Q: What surface of the target does this nanobody cover?

A: It covers a mostly helical face of Immunity protein 70 from Bacillales, where acidic side chains lie among aromatic ones. All structures here are computed, and each rise or fall in binding reflects a model's assessment of the interface rather than a measurement.

Q: Here is the target: MITANEILSIIGDGTFLGRVFNKDVDWDAELDARDEAEFDQTWSSSYNKLEAIDPSEGTVIHEIRETVFKQTFQITQSPDLAGYVSDDFGLIAKAFENKIDIEFVNHLWDSYRKGSFPR

And the starting nanobody, our first template: EVQLVESGGGLVQAGGSLRLFCAASGFTLGNYAMAWLRQAPGKRREWVADIFWFGYPYYADSVKDRFTISRDNAKNTVSLQMNSLKPEDTAIYFCARLKRPFGRKHRRNLESVDYWGQGTQVTVSS

Computed backbone of the complex, before any changes:
Amino acid sequence: MITANEILSIIGDGTFLGRVFNKDVDWDAELDARDEAEFDQTWSSSYNKLEAIDPSEGTVIHEIRETVFKQTFQITQSPDLAGYVSDDFGLIAKAFENKIDIEFVNHLWDSYRKGSFPR
Amino acid sequence: EVQLVESGGGLVQAGGSLRLFCAASGFTLGNYAMAWLRQAPGKRREWVADIFWFGYPYYADSVKDRFTISRDNAKNTVSLQMNSLKPEDTAIYFCARLKRPFGRKHRRNLESVDYWGQGTQVTVSS
Repeated sequence: MITANEILSIIGDGTFLGRVFNKDVDWDAELDARDEAEFDQTWSSSYNKLEAIDPSEGTVIHEIRETVFKQTFQITQSPDLAGYVSDDFGLIAKAFENKIDIEFVNHLWDSYRKGSFPR
Repeated sequence: EVQLVESGGGLVQAGGSLRLFCAASGFTLGNYAMAWLRQAPGKRREWVADIFWFGYPYYADSVKDRFTISRDNAKNTVSLQMNSLKPEDTAIYFCARLKRPFGRKHRRNLESVDYWGQGTQVTVSS
């Protein structure tokens, strides 16, 4: 499990998210798939579990969320998509910094690592 | 307990300016996107502006270039600077905390809000 600082290093120059988002894709349709009940409920359940364990948010996680939002918005011109991605990376970074192994969160990270927006 | 308290409303002539303030307590402001909405007499509550936790803003077309939303996370406050006010800006203005994750299916509708302030009246005379 990598750290929040390692995530920040990986996303640094924008090529990581470039592989995910520099595509001709209907991002509104992708967001609709994310809003399907099972995915959305599992995301919210993971968030609530991590907030119960550690309700704080450190400077590194704030920096990750901001960096991801700006890079995604710059590539796609979609602030809604940028919001979803920022929230995903906040969730991933919190789980990894606290060394909490949540299968759904690992799936989110693995999707991004493979150049895919998780849905 | 989460509280949002608006202030700075009042009566102003068309072309004038007002600055609204929202004092937040009971949560860490820096973790949330925040919004201003408004409700004119006999109308639905409508989105005016929102601001992501690191300062990225959005404005409704009707207020773009006239209104500026800002936040001070250290002081737990959100502000709305309103310039070049028009009679159609007359409304009760509400501070709102937005649900996380922000930017999802619920964006910029009333279901995106998890806590409301009580509102502050802005009246713009012609």

Numbering runs sequentially along each chain, not by an antibody scheme. Every change is in the binder, and the template is always the best design so far. What does W53L in CDR2 do?

A: Computed binding stays about level, so the template stands. Trp53 lies against the target's His62, Arg65 and Glu66, whereas leucine only grazes Arg65. The binder's Phe54 picks up contact with that arginine, which may compensate.

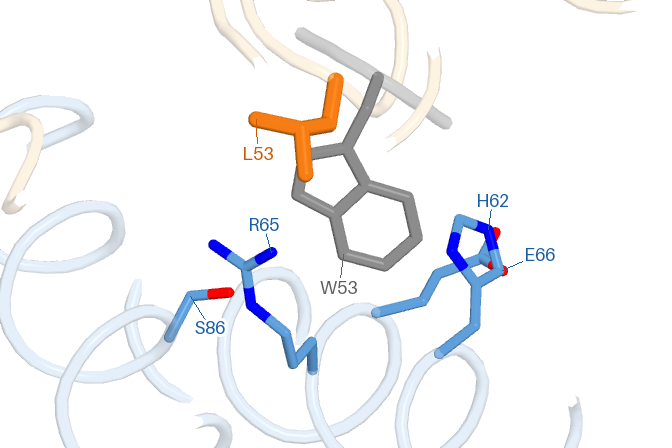
W53L beside target His62, Arg65 and Glu66, with the old side chain gray, the new one orange and target residues blue. In every panel, a dashed line is a polar contact in that particular model; the text counts only contacts that most of the models share.

Q: What about reversing a CDR3 charge with R100E?

A: Predicted binding hardly moves, and Arg100 stays. Glutamate removes a positive charge near target Arg65 and rests on target Tyr47, with no evident net benefit.

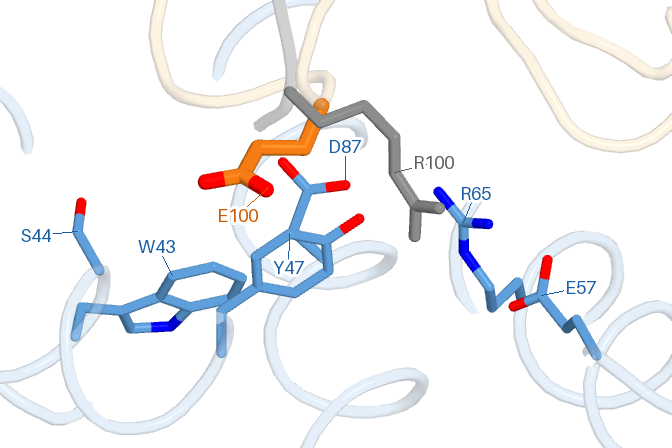
R100E with target Tyr47, Glu57 and Arg65.

Q: And G30P in CDR1 together with Y56R in CDR2?

A: This mutant is a far poorer predicted binder. Gly30 only brushes target His62, while Tyr56 lies against target Phe69 and Phe73. The mutant cannot be placed reliably, so lost aromatic packing and a loop strained by proline both remain guesses.

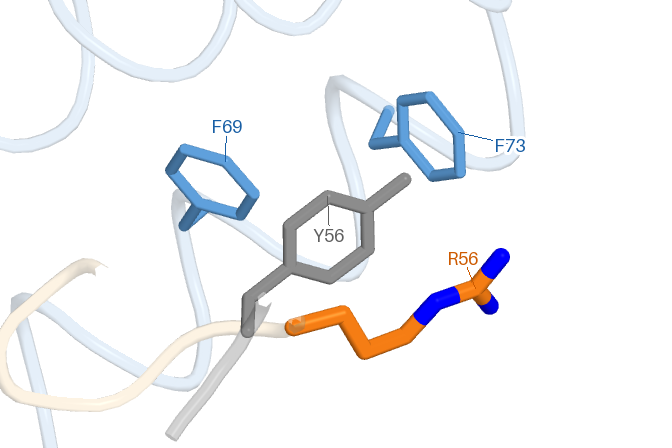
Y56R laid onto the earlier design's pose, near target Phe69 and Phe73.

Q: How do F52N, G103R and R104K fare together?

A: Computed binding goes up sharply, making this the template. In CDR3, Arg103 takes over the salt bridge to target Asp40 from position 104. Lys104 now pairs with target Asp28 and Asp32, touches Leu31 and Tyr84, and makes a backbone hydrogen bond to that tyrosine. Asn52 largely gives up target Phe69. Reaching more acidic residues plausibly explains the gain, though no single change can take the credit.

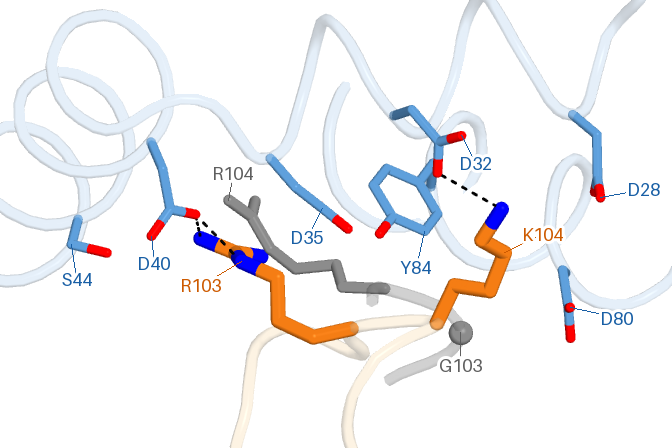
R104K and G103R with target Asp28, Asp32, Asp40 and Tyr84.

Q: What happens with R103Y, K104M and R107N?

A: Computed binding drops steeply. The salt bridges these positions make to target Asp28, Asp32, Asp40 and Asp80 disappear, and the pose shifts, putting Tyr103 against target Phe69 and Gly83. Neutral side chains seem ill suited to this acidic stretch.

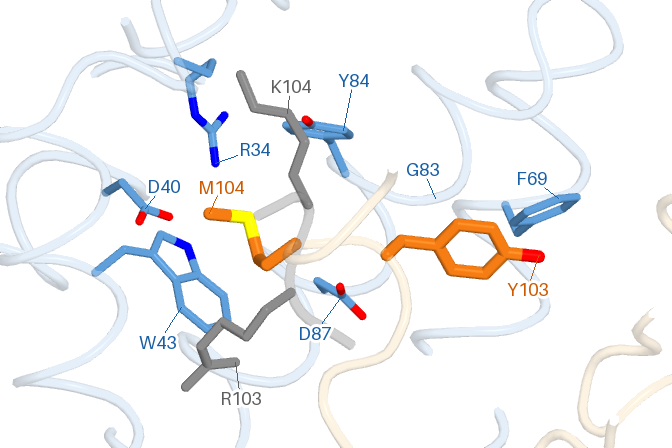
K104M and R103Y with target Asp40, Phe69, Gly83 and Tyr84, the old binder laid onto the new pose.

Q: And N31H, W53Y and R100V?

A: The result is a much poorer predicted binder. His31 still meets target Glu57, and Tyr53 hydrogen-bonds to target Arg65 and Ser86 but leaves Phe69. Valine cannot keep Arg100's salt bridge to target Glu57. The losses may outweigh the new bonds, but the three effects cannot be separated.

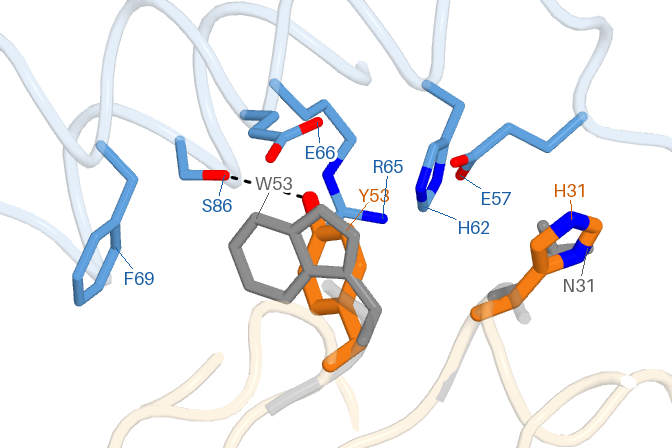
W53Y and N31H with target Glu57, His62, Arg65 and Ser86.

Q: What does K104R with K105G do?

A: Computed binding goes down a long way. The pose shifts, and Arg104 merely skims target Asp80, keeping none of the lysine's salt bridges. Lys105 has little direct contact to lose, so glycine might act by loosening the loop, though either change could be responsible.

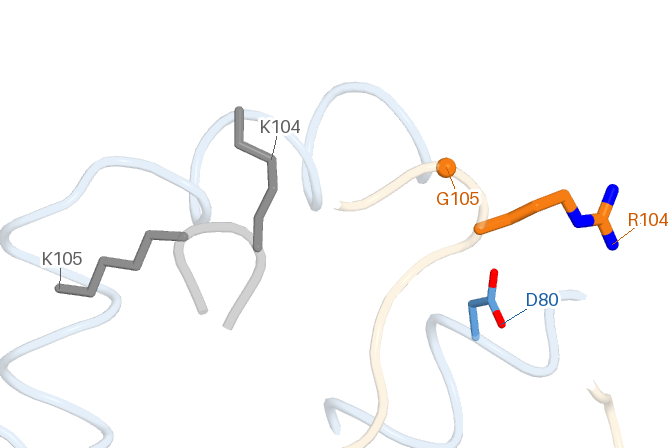
K104R and K105G near target Asp80, the old binder laid onto the new pose.

Q: How about Y56I with R100H?

A: This pair makes a far poorer predicted binder. Ile56 holds target Phe69 but loses Phe73. His100 touches target Tyr47 and Asp87 without the salt bridge to Glu57. Either loss could matter.

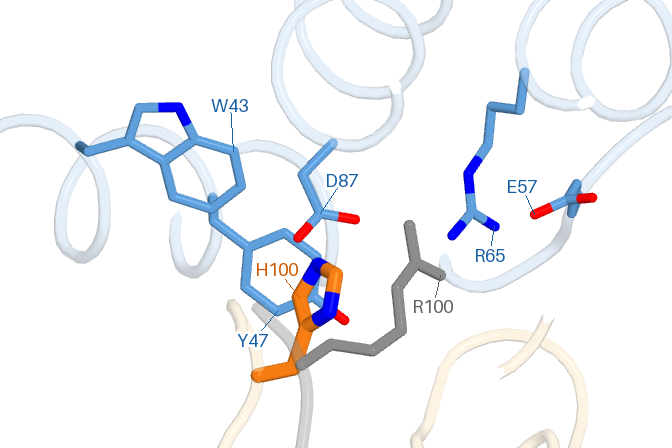
R100H with target Tyr47, Glu57 and Asp87.

Q: And P101V alone, in CDR3?

A: Computed binding falls heavily. Pro101 sits against target Trp43 and Asp87, while valine meets Trp43 and Tyr47, and the neighbouring binder residue Arg100 rearranges its contacts. Proline's rigid ring probably helps set the loop's shape.

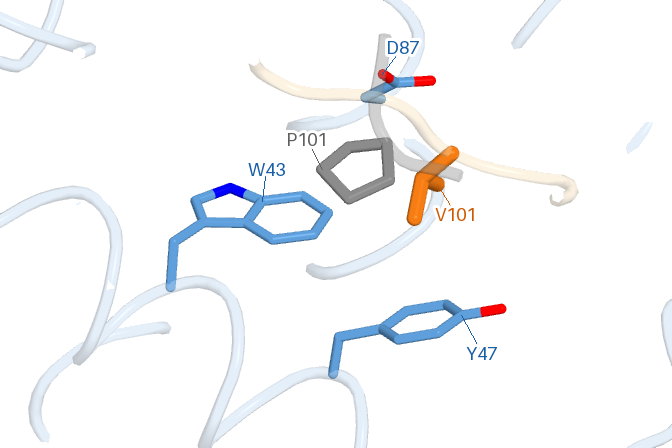
P101V with target Trp43, Tyr47 and Asp87.

Q: What comes of W53E with F102R?

A: The mutant is a better predicted binder and becomes the template. Glu53 trades broad packing for a salt bridge with target Arg65. Arg102 keeps the phenylalanine's contacts with target Gly83 and Tyr84 and its backbone hydrogen bond to Asp87, adding a salt bridge there. Each new side chain also lies near a like charge, but the pairings appear to outweigh that.

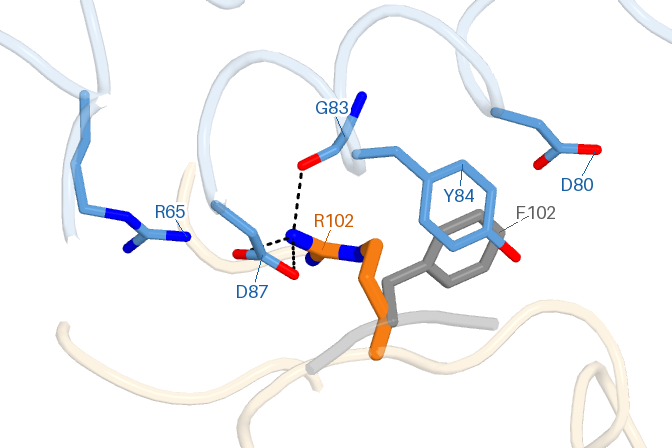
F102R with target Arg65, Gly83, Tyr84 and Asp87.

Q: What does Y56N do?

A: Computed binding goes down. Tyr56 spans target Phe69, Phe73 and Pro79, while asparagine reaches only Phe69. A small polar side chain likely covers this hydrophobic patch less well.

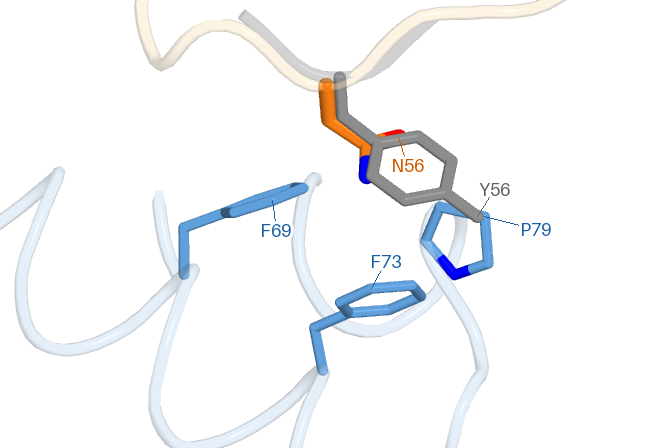
Y56N with target Phe69, Phe73 and Pro79.

Q: And Y56W combined with P101N?

A: That is a much poorer predicted binder. Trp56 retains all the tyrosine's partners, but Asn101 loses target Trp43, and the binder's Arg102 loses its backbone hydrogen bond to target Asp87. Given P101V, losing proline is the likelier cause, although tryptophan is not tested alone.

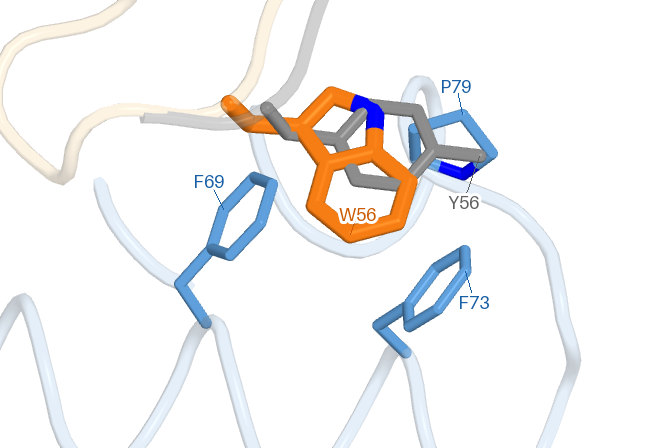
Y56W with target Phe69, Phe73 and Pro79.

Q: How does N52S in CDR2 compare?

A: Computed binding is essentially unchanged, and the template keeps Asn52. Serine sits more fully against target Phe69, while the binder's Tyr56 slips off target Pro79. Either small polar residue seems acceptable.

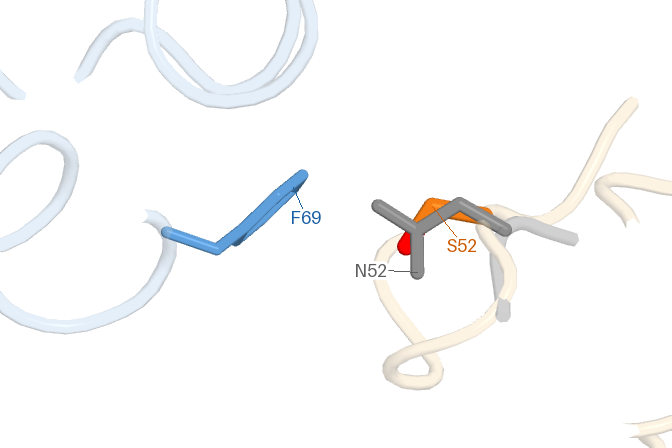
N52S beside target Phe69.

Q: What about F54L in the same loop?

A: Down goes computed binding, by a wide margin. Phe54 lies across target Arg65, Glu66 and Phe69. Leucine loses Arg65, and some packing elsewhere goes too. A flat ring may cover these side chains in a way that branched leucine cannot.

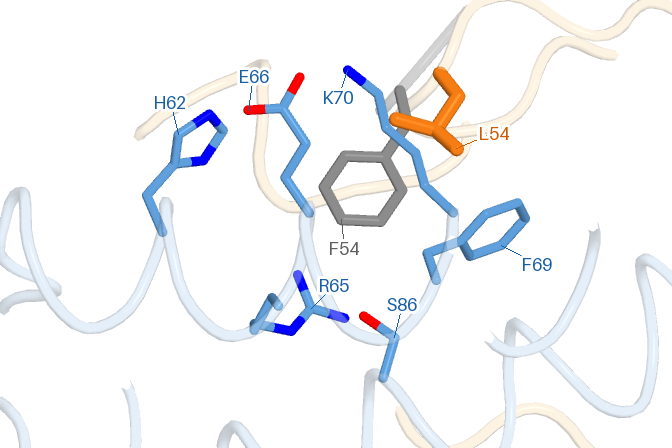
F54L with target Arg65, Glu66 and Phe69.

Q: And K104R by itself?

A: Computed binding goes up, so the template returns to the starting residue here. Arginine keeps target Leu31, Asp32 and Tyr84 and exchanges the Asp28 salt bridge for one with Asp35. Its broad charged tip may suit that pair of aspartates. The earlier drop with K104R could therefore reflect K105G or the different template.

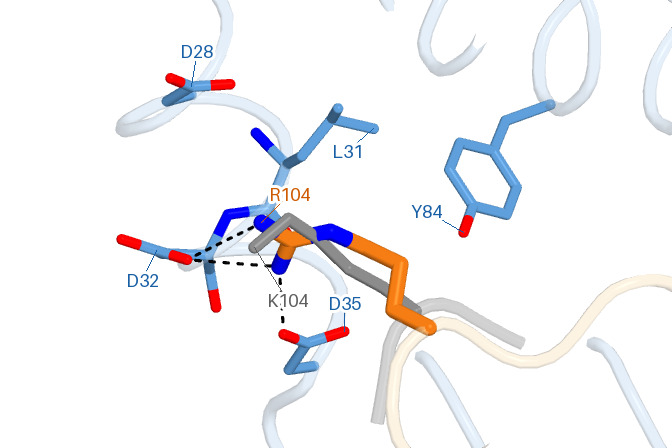
K104R with target Asp28, Leu31, Asp32, Asp35 and Tyr84.

Q: What do F54Y and R102H give?

A: They give a far poorer predicted binder. Tyr54 loses the phenylalanine's contacts with target His62 and Arg65. His102 keeps the backbone hydrogen bond to target Asp87, but neither the salt bridge nor the packing. Both changes may contribute.

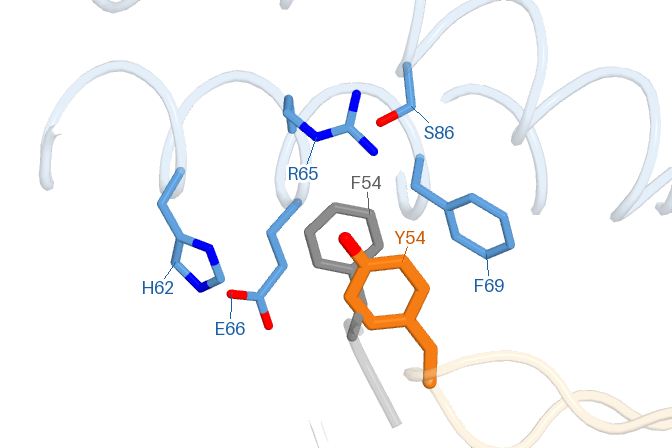
F54Y with target His62, Arg65, Glu66 and Phe69.

Q: How does R103V fare?

A: Computed binding drops sharply. Arg103 pairs with target Asp40, whereas valine finds no stable partner. The binder's Arg104 picks up that aspartate, apparently without making up the loss, which suggests that position 103 needs its own long, positive side chain.

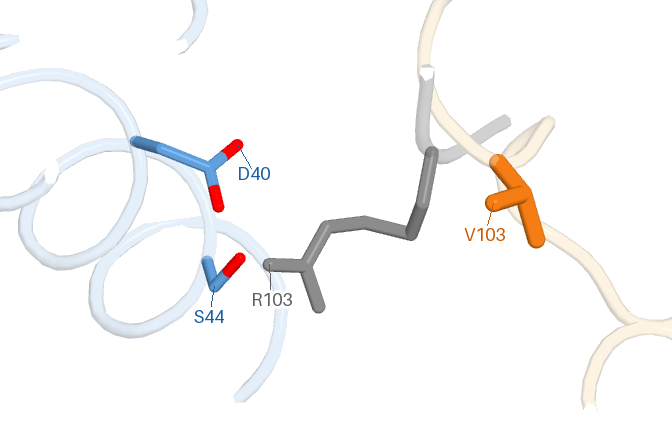
R103V with target Asp40 and Ser44.

Q: And N31D with R103F?

A: This mutant is a much poorer predicted binder. Asp31 puts a negative charge beside target Glu57, where asparagine is neutral. Phe103 gives up target Asp40 for Gly83 and a backbone hydrogen bond to Asp87, and the pose shifts. Repulsion and the lost salt bridge are both plausible causes.

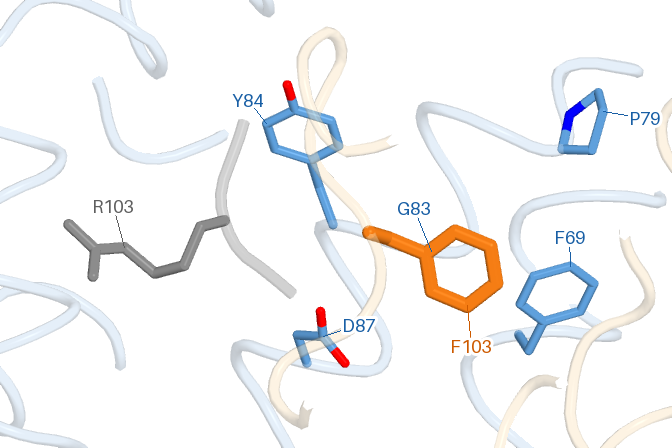
R103F with target Gly83, Tyr84 and Asp87, the old binder laid onto the new pose.

Q: Which design ranks highest overall?

A: The template carrying F52N, W53E, F102R and G103R, with arginine back at 104, is a far better predicted binder than the start, and its interface is modelled confidently.

Its sequence is: EVQLVESGGGLVQAGGSLRLFCAASGFTLGNYAMAWLRQAPGKRREWVADINEFGYPYYADSVKDRFTISRDNAKNTVSLQMNSLKPEDTAIYFCARLKRPRRRKHRRNLESVDYWGQGTQVTVSS

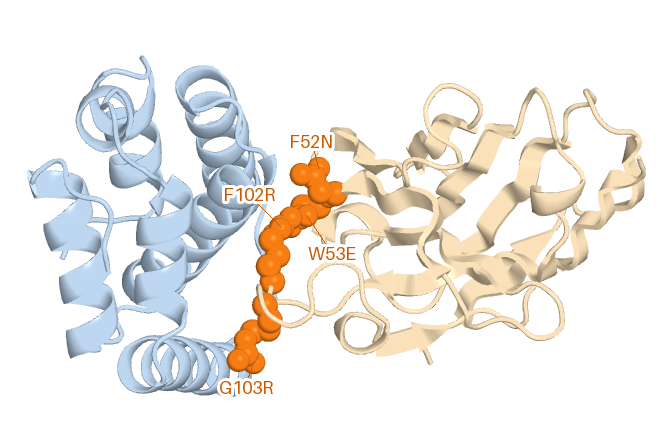
The final complex, with the target pale blue, the binder pale orange and side chains that differ from the start as orange spheres.

Q: So what does this target want from a binder?

A: The predictions favor a positive CDR3 matched to the target's aspartates: binder Arg102 with Asp87, Arg103 with Asp40, Arg104 with Asp32 and Asp35, and Arg107 with Asp80. Single changes support arginine at 103 and 104, while the evidence for 102 and 107 comes from combinations. Proline is preferred at 101, against target Trp43 and Tyr47.

In CDR2, they favor the rings of Phe54 and Tyr56 over the helix bearing target Phe69 and Phe73, with binder Glu53 facing target Arg65. Position 52 accepts asparagine or serine. They argue against shrinking those rings, replacing the proline, or removing positive charge from binder positions 102 to 104.